User: What does the starting design look like, and how does it sit on its target?
The target is the cell division protein ZapA from Bacillota: MVSRKKEIAKVAVEIFGEKYVIKGPEDPDYIQLLADRVDQKMHELSIKCPNLSVSKLAVLTAINLADELSKLQEDYDHLVNLLEEKKRLGSLEAEMGPRLRQSQAT
The binder is an 87-residue minibinder: MSKKSFDFDFDANPDELFKELAKIAAKLLPDYGFDADSMMAGFRKLQDSDGKSATVSLGGFEIEGKNGLLSFIINLAILLLKKMRKL

Computed backbone of the complex, before any changes:
Amino acid sequence: MVSRKKEIAKVAVEIFGEKYVIKGPEDPDYIQLLADRVDQKMHELSIKCPNLSVSKLAVLTAINLADELSKLQEDYDHLVNLLEEKKRLGSLEAEMGPRLRQSQAT
Amino acid sequence: MSKKSFDFDFDANPDELFKELAKIAAKLLPDYGFDADSMMAGFRKLQDSDGKSATVSLGGFEIEGKNGLLSFIINLAILLLKKMRKL
């Protein structure tokens, strides 16, 4: 991350019953939104798994977010790749159409 | 590969869970230059200070809370969520 951030916001939030102060280069409302989403996920997981320590709960919440991001990133990368390949194939088919082994999904 | 990463992961200790998280986060957040081994070292240090106040800085955010370990994990969760919303 290279860009100069805008203003540093300082926001007091509550996550899973504990108070935190978050400083960062985002609008205060957005920081609150992110904190609320983390809090929501921790509560949802605590209902499914009521015997977890808070430390385990936090790690598992982050793992669930990472899993969601991984799936989203894969879908995003796949779509971008298809759009780039379609652009390449259109240009090549106008002059010479190479035989392609289309990349197989996983 | 399997649908359930931890079939009875209620017994998994936090070190094993965080190790998985650190590997995934290093892949998903390349712009921050996270190294899984460095993240694991930081996690262990904060584990020793569990219940102690600390300020954690990660990815341009700074989080202060009564539990430095929770602050670190929450910071990482926030970065993951922020990345997801940008896609």

Model: Binder helices 1 and 3 lie against the target's helical surface, notably K56 to L72. Binder strand 2 pairs with the target's backbone at V21 and K23. All structures and outcomes here are predicted, not measured.

User: Would I24L/E64F/L87A be worth keeping in the binder?

Model: No, predicted binding declines. L24 packs against target I63 and A66, and F64 keeps the backbone hydrogen bond to target V21. However, A87 gives up leucine's contacts with target L72, Q73 and Y76, a plausible cost.

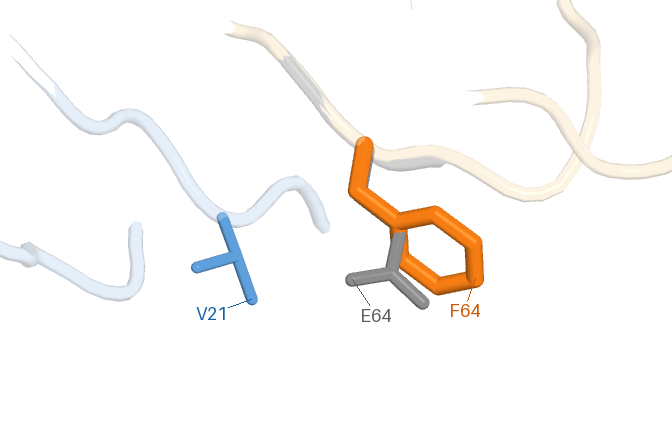
E64F beside target V21, with the old side chain gray, the new one orange and target residues blue. Each close-up shows one of several predicted models, with close polar atoms joined by dashes; the text goes by what most predictions agree on, which may be fewer bonds.

User: Does A12L/K82P/L87V bind more tightly than the baseline?

Model: No, predicted binding is far weaker. L12 loses the backbone hydrogen bond to target K56, and V87 makes no lasting contact. P82 drops the salt bridge to target E26, and proline may distort helix 3.

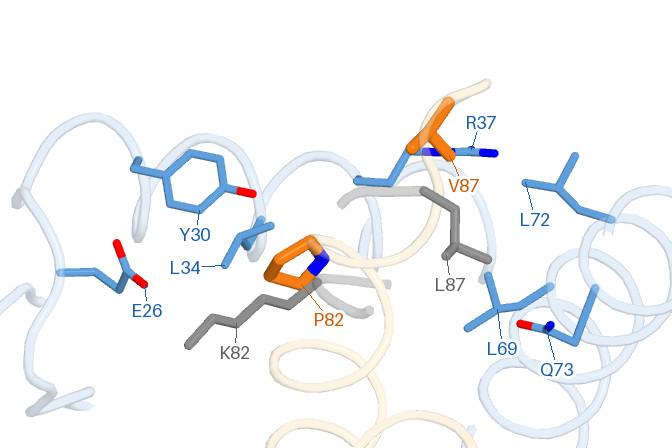
K82P and L87V near target E26, Y30, L34 and L72.

User: Would P14I/L21M/L80R bind better or worse?

Model: Much worse, by prediction. I14 and M21 both add contact with target V59, but R80 brings a charge against target L65 and A66. That may unsettle helix 3, where binder A77 loses target V38 and A62.

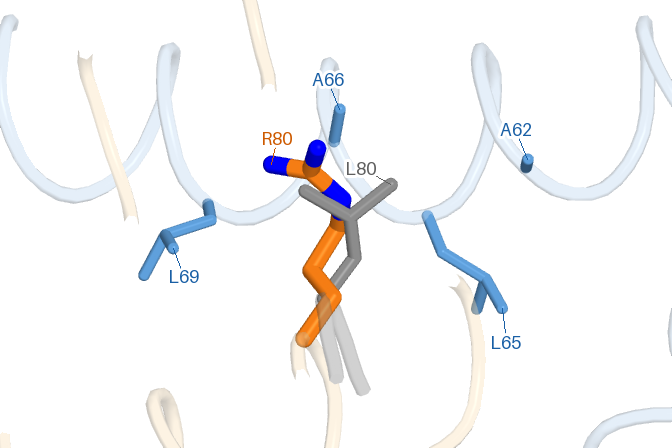
L80R near target A62, L65, A66 and L69.

User: Is L28Q/I63L/K83L favourable or unfavourable?

Model: Strongly unfavourable in the prediction. Polar Q28 keeps target S70 but loses A66 and L69, while binder L63 keeps target I22 but loses Y20. L83 still meets target L69. Thinner hydrophobic packing is a likely cause.

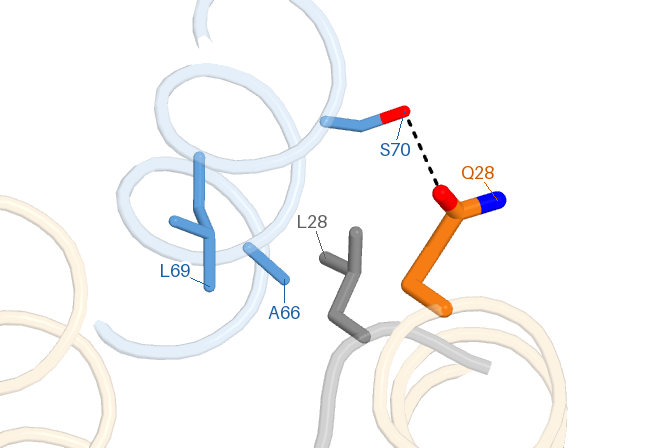
L28Q near target A66, L69 and S70.

User: Is S71I/K82V/R85K worth adopting?

Model: Not especially; predicted binding barely changes, so the baseline stays. I71 settles against target Y20, K85 only grazes target Y30, and V82 trades the salt bridge for target L34. That bridge looks replaceable.

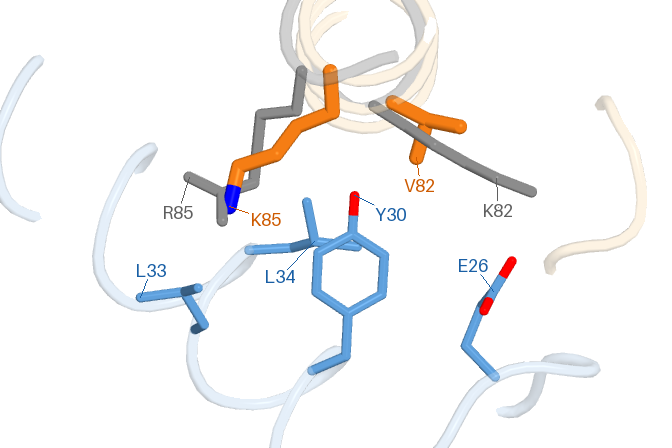
K82V and R85K near target E26, Y30 and L34.

User: Does E62G/E64D/L70F tighten binding?

Model: No, it is predicted to be far weaker. F70 extends beyond target V54 to Y20, M42 and A58, and both strand hydrogen bonds survive, though G62 loses packing against target K23. The contacts explain little, but glycine and aspartate generally make poor strand residues.

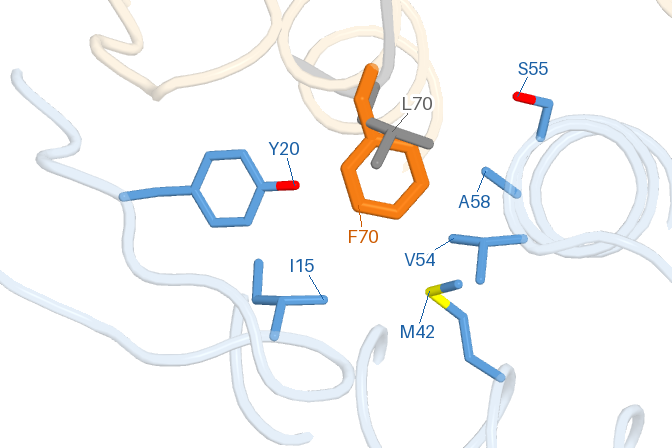
L70F among target Y20, M42, V54 and A58.

User: Is F43W/F61L/K82N better or worse?

Model: Neither; the prediction is about the same, and the baseline stays. W43 remains peripheral, and L61 loses phenylalanine's packing on target G24, E26 and I31. N82 replaces the salt bridge with a hydrogen bond to target Y30 and packing on Y30 and L34, perhaps compensating.

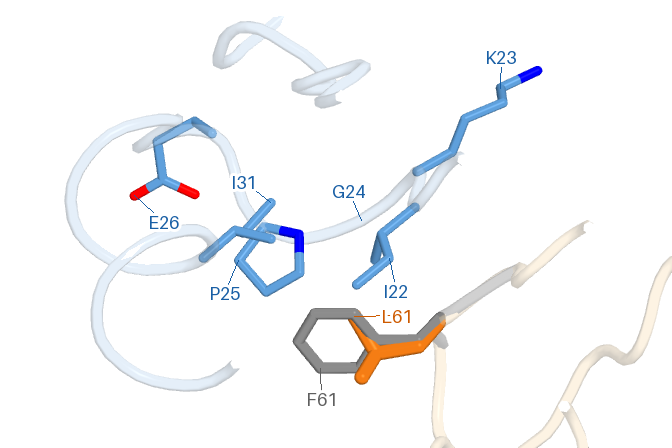
F61L near target K23, G24, E26 and I31.

User: How favourable or unfavourable is F18M/E62L/E64G?

Model: The prediction is strongly unfavourable. M18 only brushes target V59, as phenylalanine does, but the backbone bonds to target K23 and V21 both disappear. The strand pairing seems to come undone, possibly through glycine's flexibility.

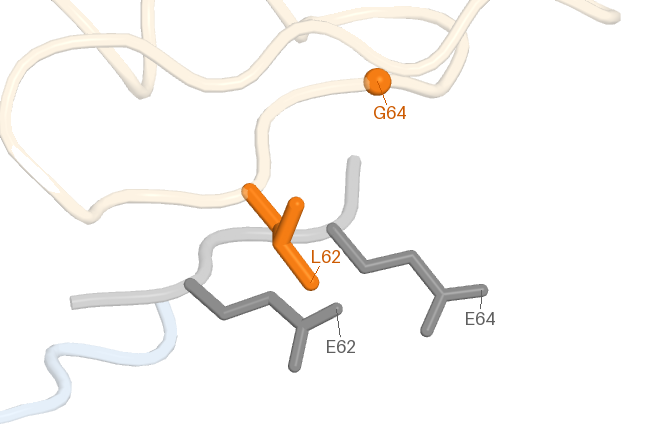
E62L and E64G, with the old binder laid onto the new pose and no target residue close enough to draw.

User: Would L28A/G65P/S71G be worth keeping?

Model: No, predicted binding falls sharply. Small A28 retains target L69 but loses A66 and S70. P65 meets target Y20, which G71 hardly reaches. Proline in a strand and glycine in a helix may also destabilize the binder.

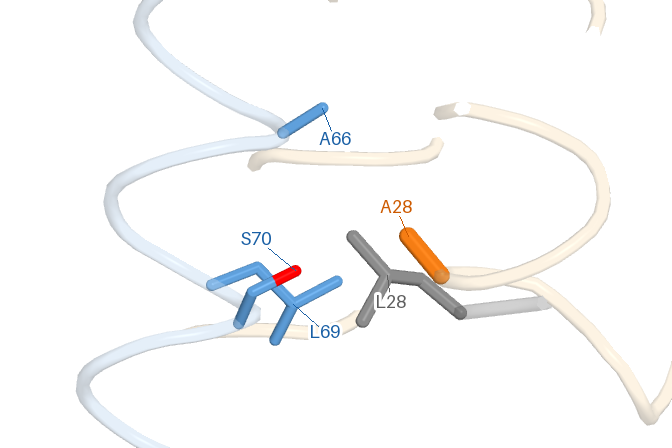
L28A near target A66, L69 and S70.

User: Does A12Y/E62S/I73L bind more tightly?

Model: No, predicted binding is weaker. L73 preserves contact with target A58 and V59, but S62 keeps only its backbone bond to target K23. Y12 loses the bond to target K56, and binder L17 loses target K56 and L60, suggesting a local shift.

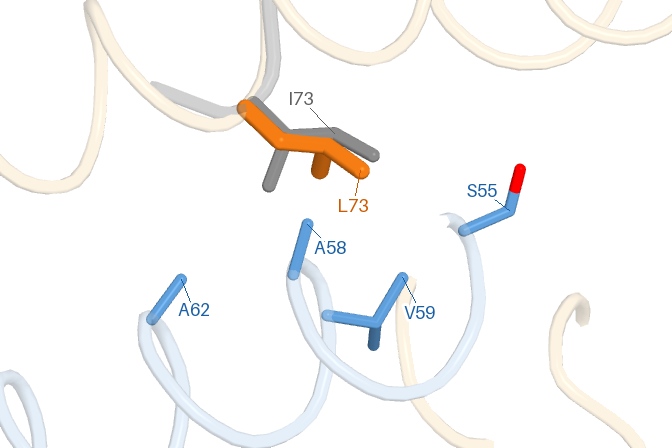
I73L near target A58 and V59.

User: Would F6V/N13T/I24Y do better or worse?

Model: Better, by prediction, and it becomes the baseline. V6 finds target L60, where phenylalanine has no stable partner, and T13 gives up only a glancing contact. Y24 packs against target A66 and D67, which isoleucine scarcely reaches. Either gain could contribute.

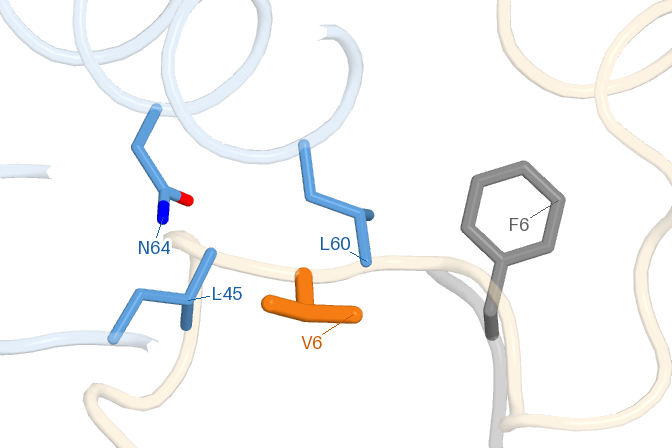
F6V near target L45, L60 and N64, with the old binder laid onto the new pose.

User: Is S5V/A77M/L80I favourable or unfavourable?

Model: Favourable in the prediction, so it is carried forward as the new baseline. V5 moves from target N64 to L45, and I80 adds target L65 and L69 to A66. M77 reaches beyond target V38 and A62 to M42, T61 and L65, apparently filling space that alanine leaves empty. No single substitution can take the credit.

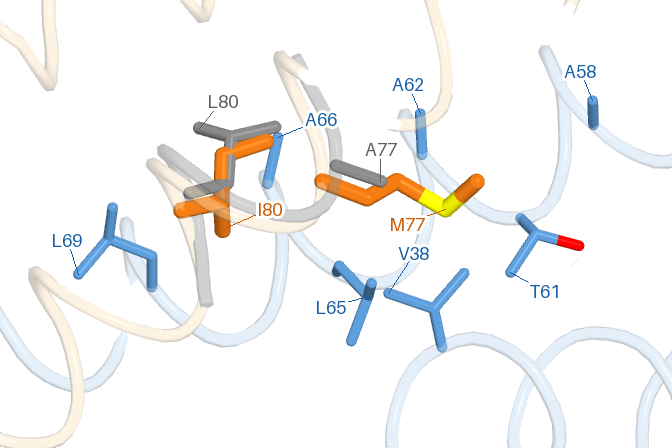
A77M and L80I among target V38, T61, A62, L65, A66 and L69.

User: Should M1V/M77L/K83M be kept?

Model: No, predicted binding drops steeply. V1 loses only a marginal contact, and M83 still meets target L69. L77 no longer reaches target M42, so methionine's length and flexibility may matter, though this candidate does not isolate that.

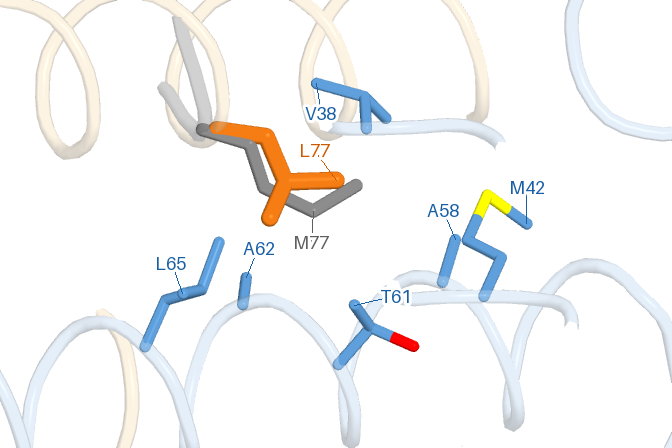
M77L among target V38, M42, T61, A62 and L65.

User: Does I63K/L81R/R85K bind more tightly than the baseline?

Model: No, predicted binding is far weaker, and the pose is too uncertain to read contacts from. In the baseline, binder I63 lies against target Y20 and I22, and L81 against target R37 and L65. Charges probably suit neither site. R85K is less suspect, having appeared in a neutral candidate.

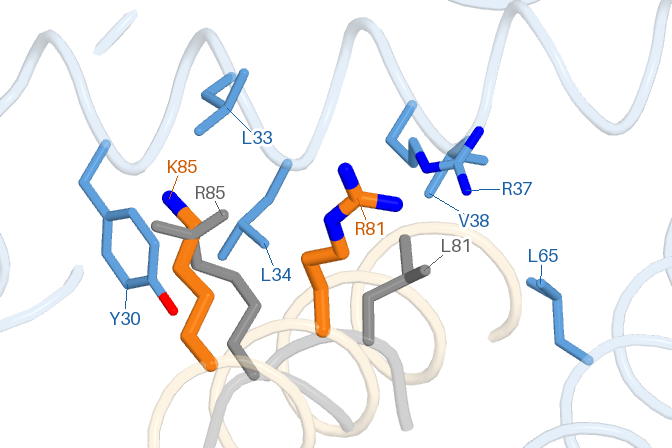
L81R and R85K near target Y30, R37 and L65, with the variant laid onto the baseline's pose.

User: Is S2K/L17W/K82Y better or worse?

Model: Far worse, as modelled. K2 is peripheral, and Y82 hydrogen-bonds to target E26 while packing on Y30 and L34. W17 keeps target K56 and V59 but loses L60 and I63, suggesting that the ring fits poorly. Binder F61 also loses target E26 and I31.

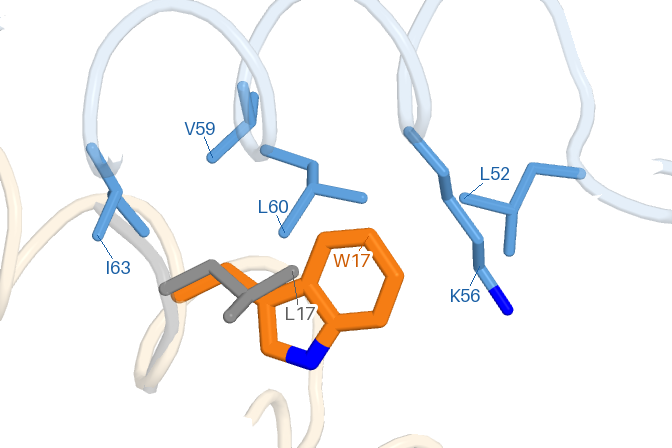
W17 replacing L17 near target K56, V59, L60 and I63.

User: Does A12D/L28N/F61L look favourable or unfavourable?

Model: Strongly unfavourable in the prediction. D12 keeps its backbone bond to target K56, while N28 loses target A66, L69 and S70. L61 packs poorly, but it appeared in a neutral candidate, so suspicion falls more on N28.

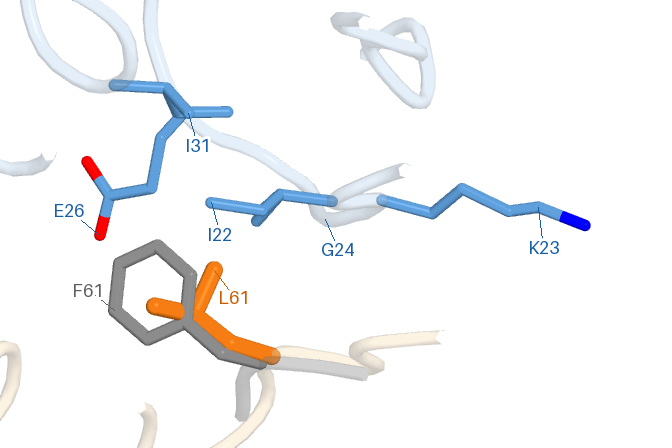
F61L near target K23, G24, E26 and I31.

User: Would Y24L/L29V/E62K be worth adopting?

Model: No, predicted binding declines. L24 keeps target A66 but lacks tyrosine's hydrogen bond to D67, and V29 stays marginal. K62 retains the backbone pairing but replaces the baseline's salt bridge to target K23 with a like charge. Both polar losses may count.

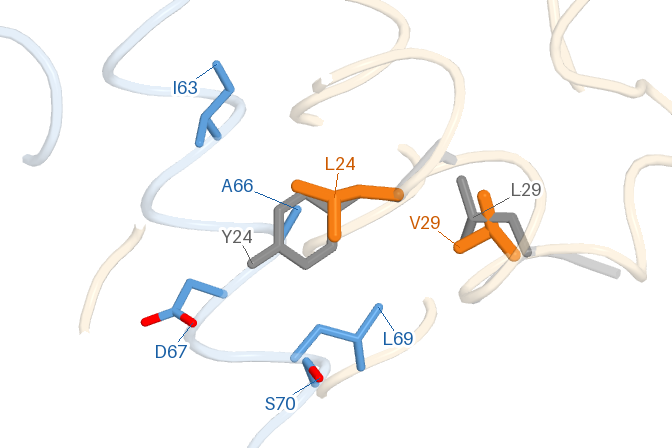
Y24L and L29V near target A66, D67 and L69.

User: Is binding tighter with L28E/L29I/E62Q?

Model: No, it is predicted to be weaker. E28 hydrogen-bonds to target S70 and keeps L69 but loses A66, while I29 stays marginal. Q62 still packs against target K23, without the salt bridge. The new hydrogen bond seems insufficient compensation.

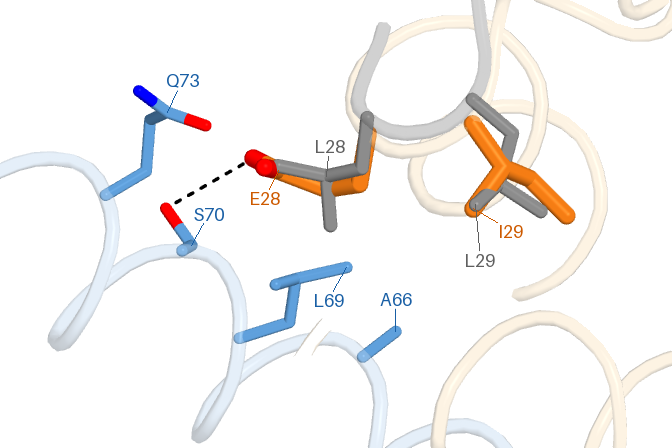
L28E and L29I near target A66, L69 and S70.

User: Would I80L/K82Y/R85Y bind better or worse?

Model: Worse, by prediction. L80 loses target L69, and Y85 hydrogen-bonds to target R37 instead of Y30. Y82 again meets target E26, Y30 and L34, and binder F61 again loses target E26 and I31, hinting that this tyrosine displaces it.

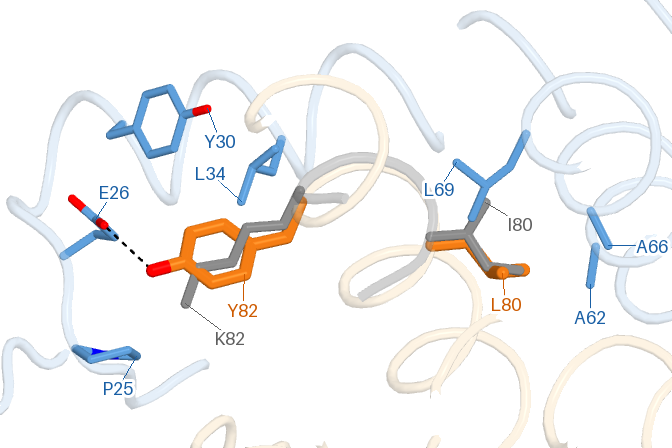
I80L and K82Y near target E26, Y30, L34, A66 and L69.

User: Which design is best overall?

Model: The one carrying F6V/N13T/I24Y and S5V/A77M/L80I. It is predicted to bind better than the start, with a confidently modelled interface.
Its sequence is: MSKKVVDFDFDATPDELFKELAKYAAKLLPDYGFDADSMMAGFRKLQDSDGKSATVSLGGFEIEGKNGLLSFIINLMILILKKMRKL

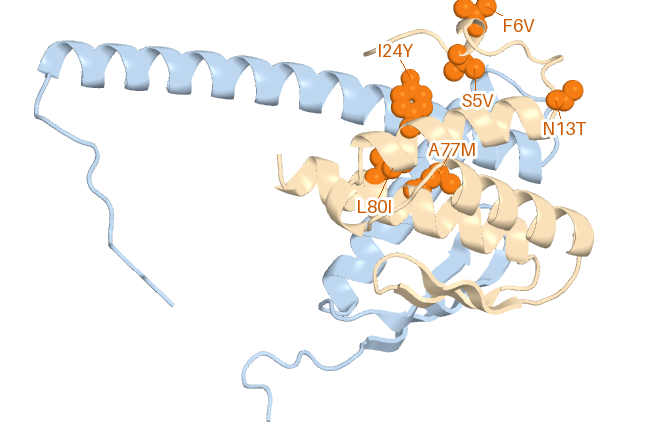
The final complex, with the target pale blue, the binder pale orange and side chains that differ from the start as orange spheres.

User: What does this target want from a binder?

Model: Substitutions come in groups, so individual preferences are inferences. The predictions favor a hydrophobic face on binder helices 1 and 3: leucine at 17 against target K56 to I63, leucine at 28 over target A66 and L69, methionine at 77 reaching target M42, isoleucine at 80, and leucines at 81 and 87.

They also favor tyrosine at binder 24 beside target D67, and an intact strand 2, with glutamate at 62 facing target K23 and isoleucine at 63 against target Y20 and I22. Binder 82 appears able to do without its salt bridge.

They disfavor charges at binder 63, 80 and 81, small or polar residues at 28, bulky ones at 12 and 17, and new glycines or prolines in the paired strand or helix 3.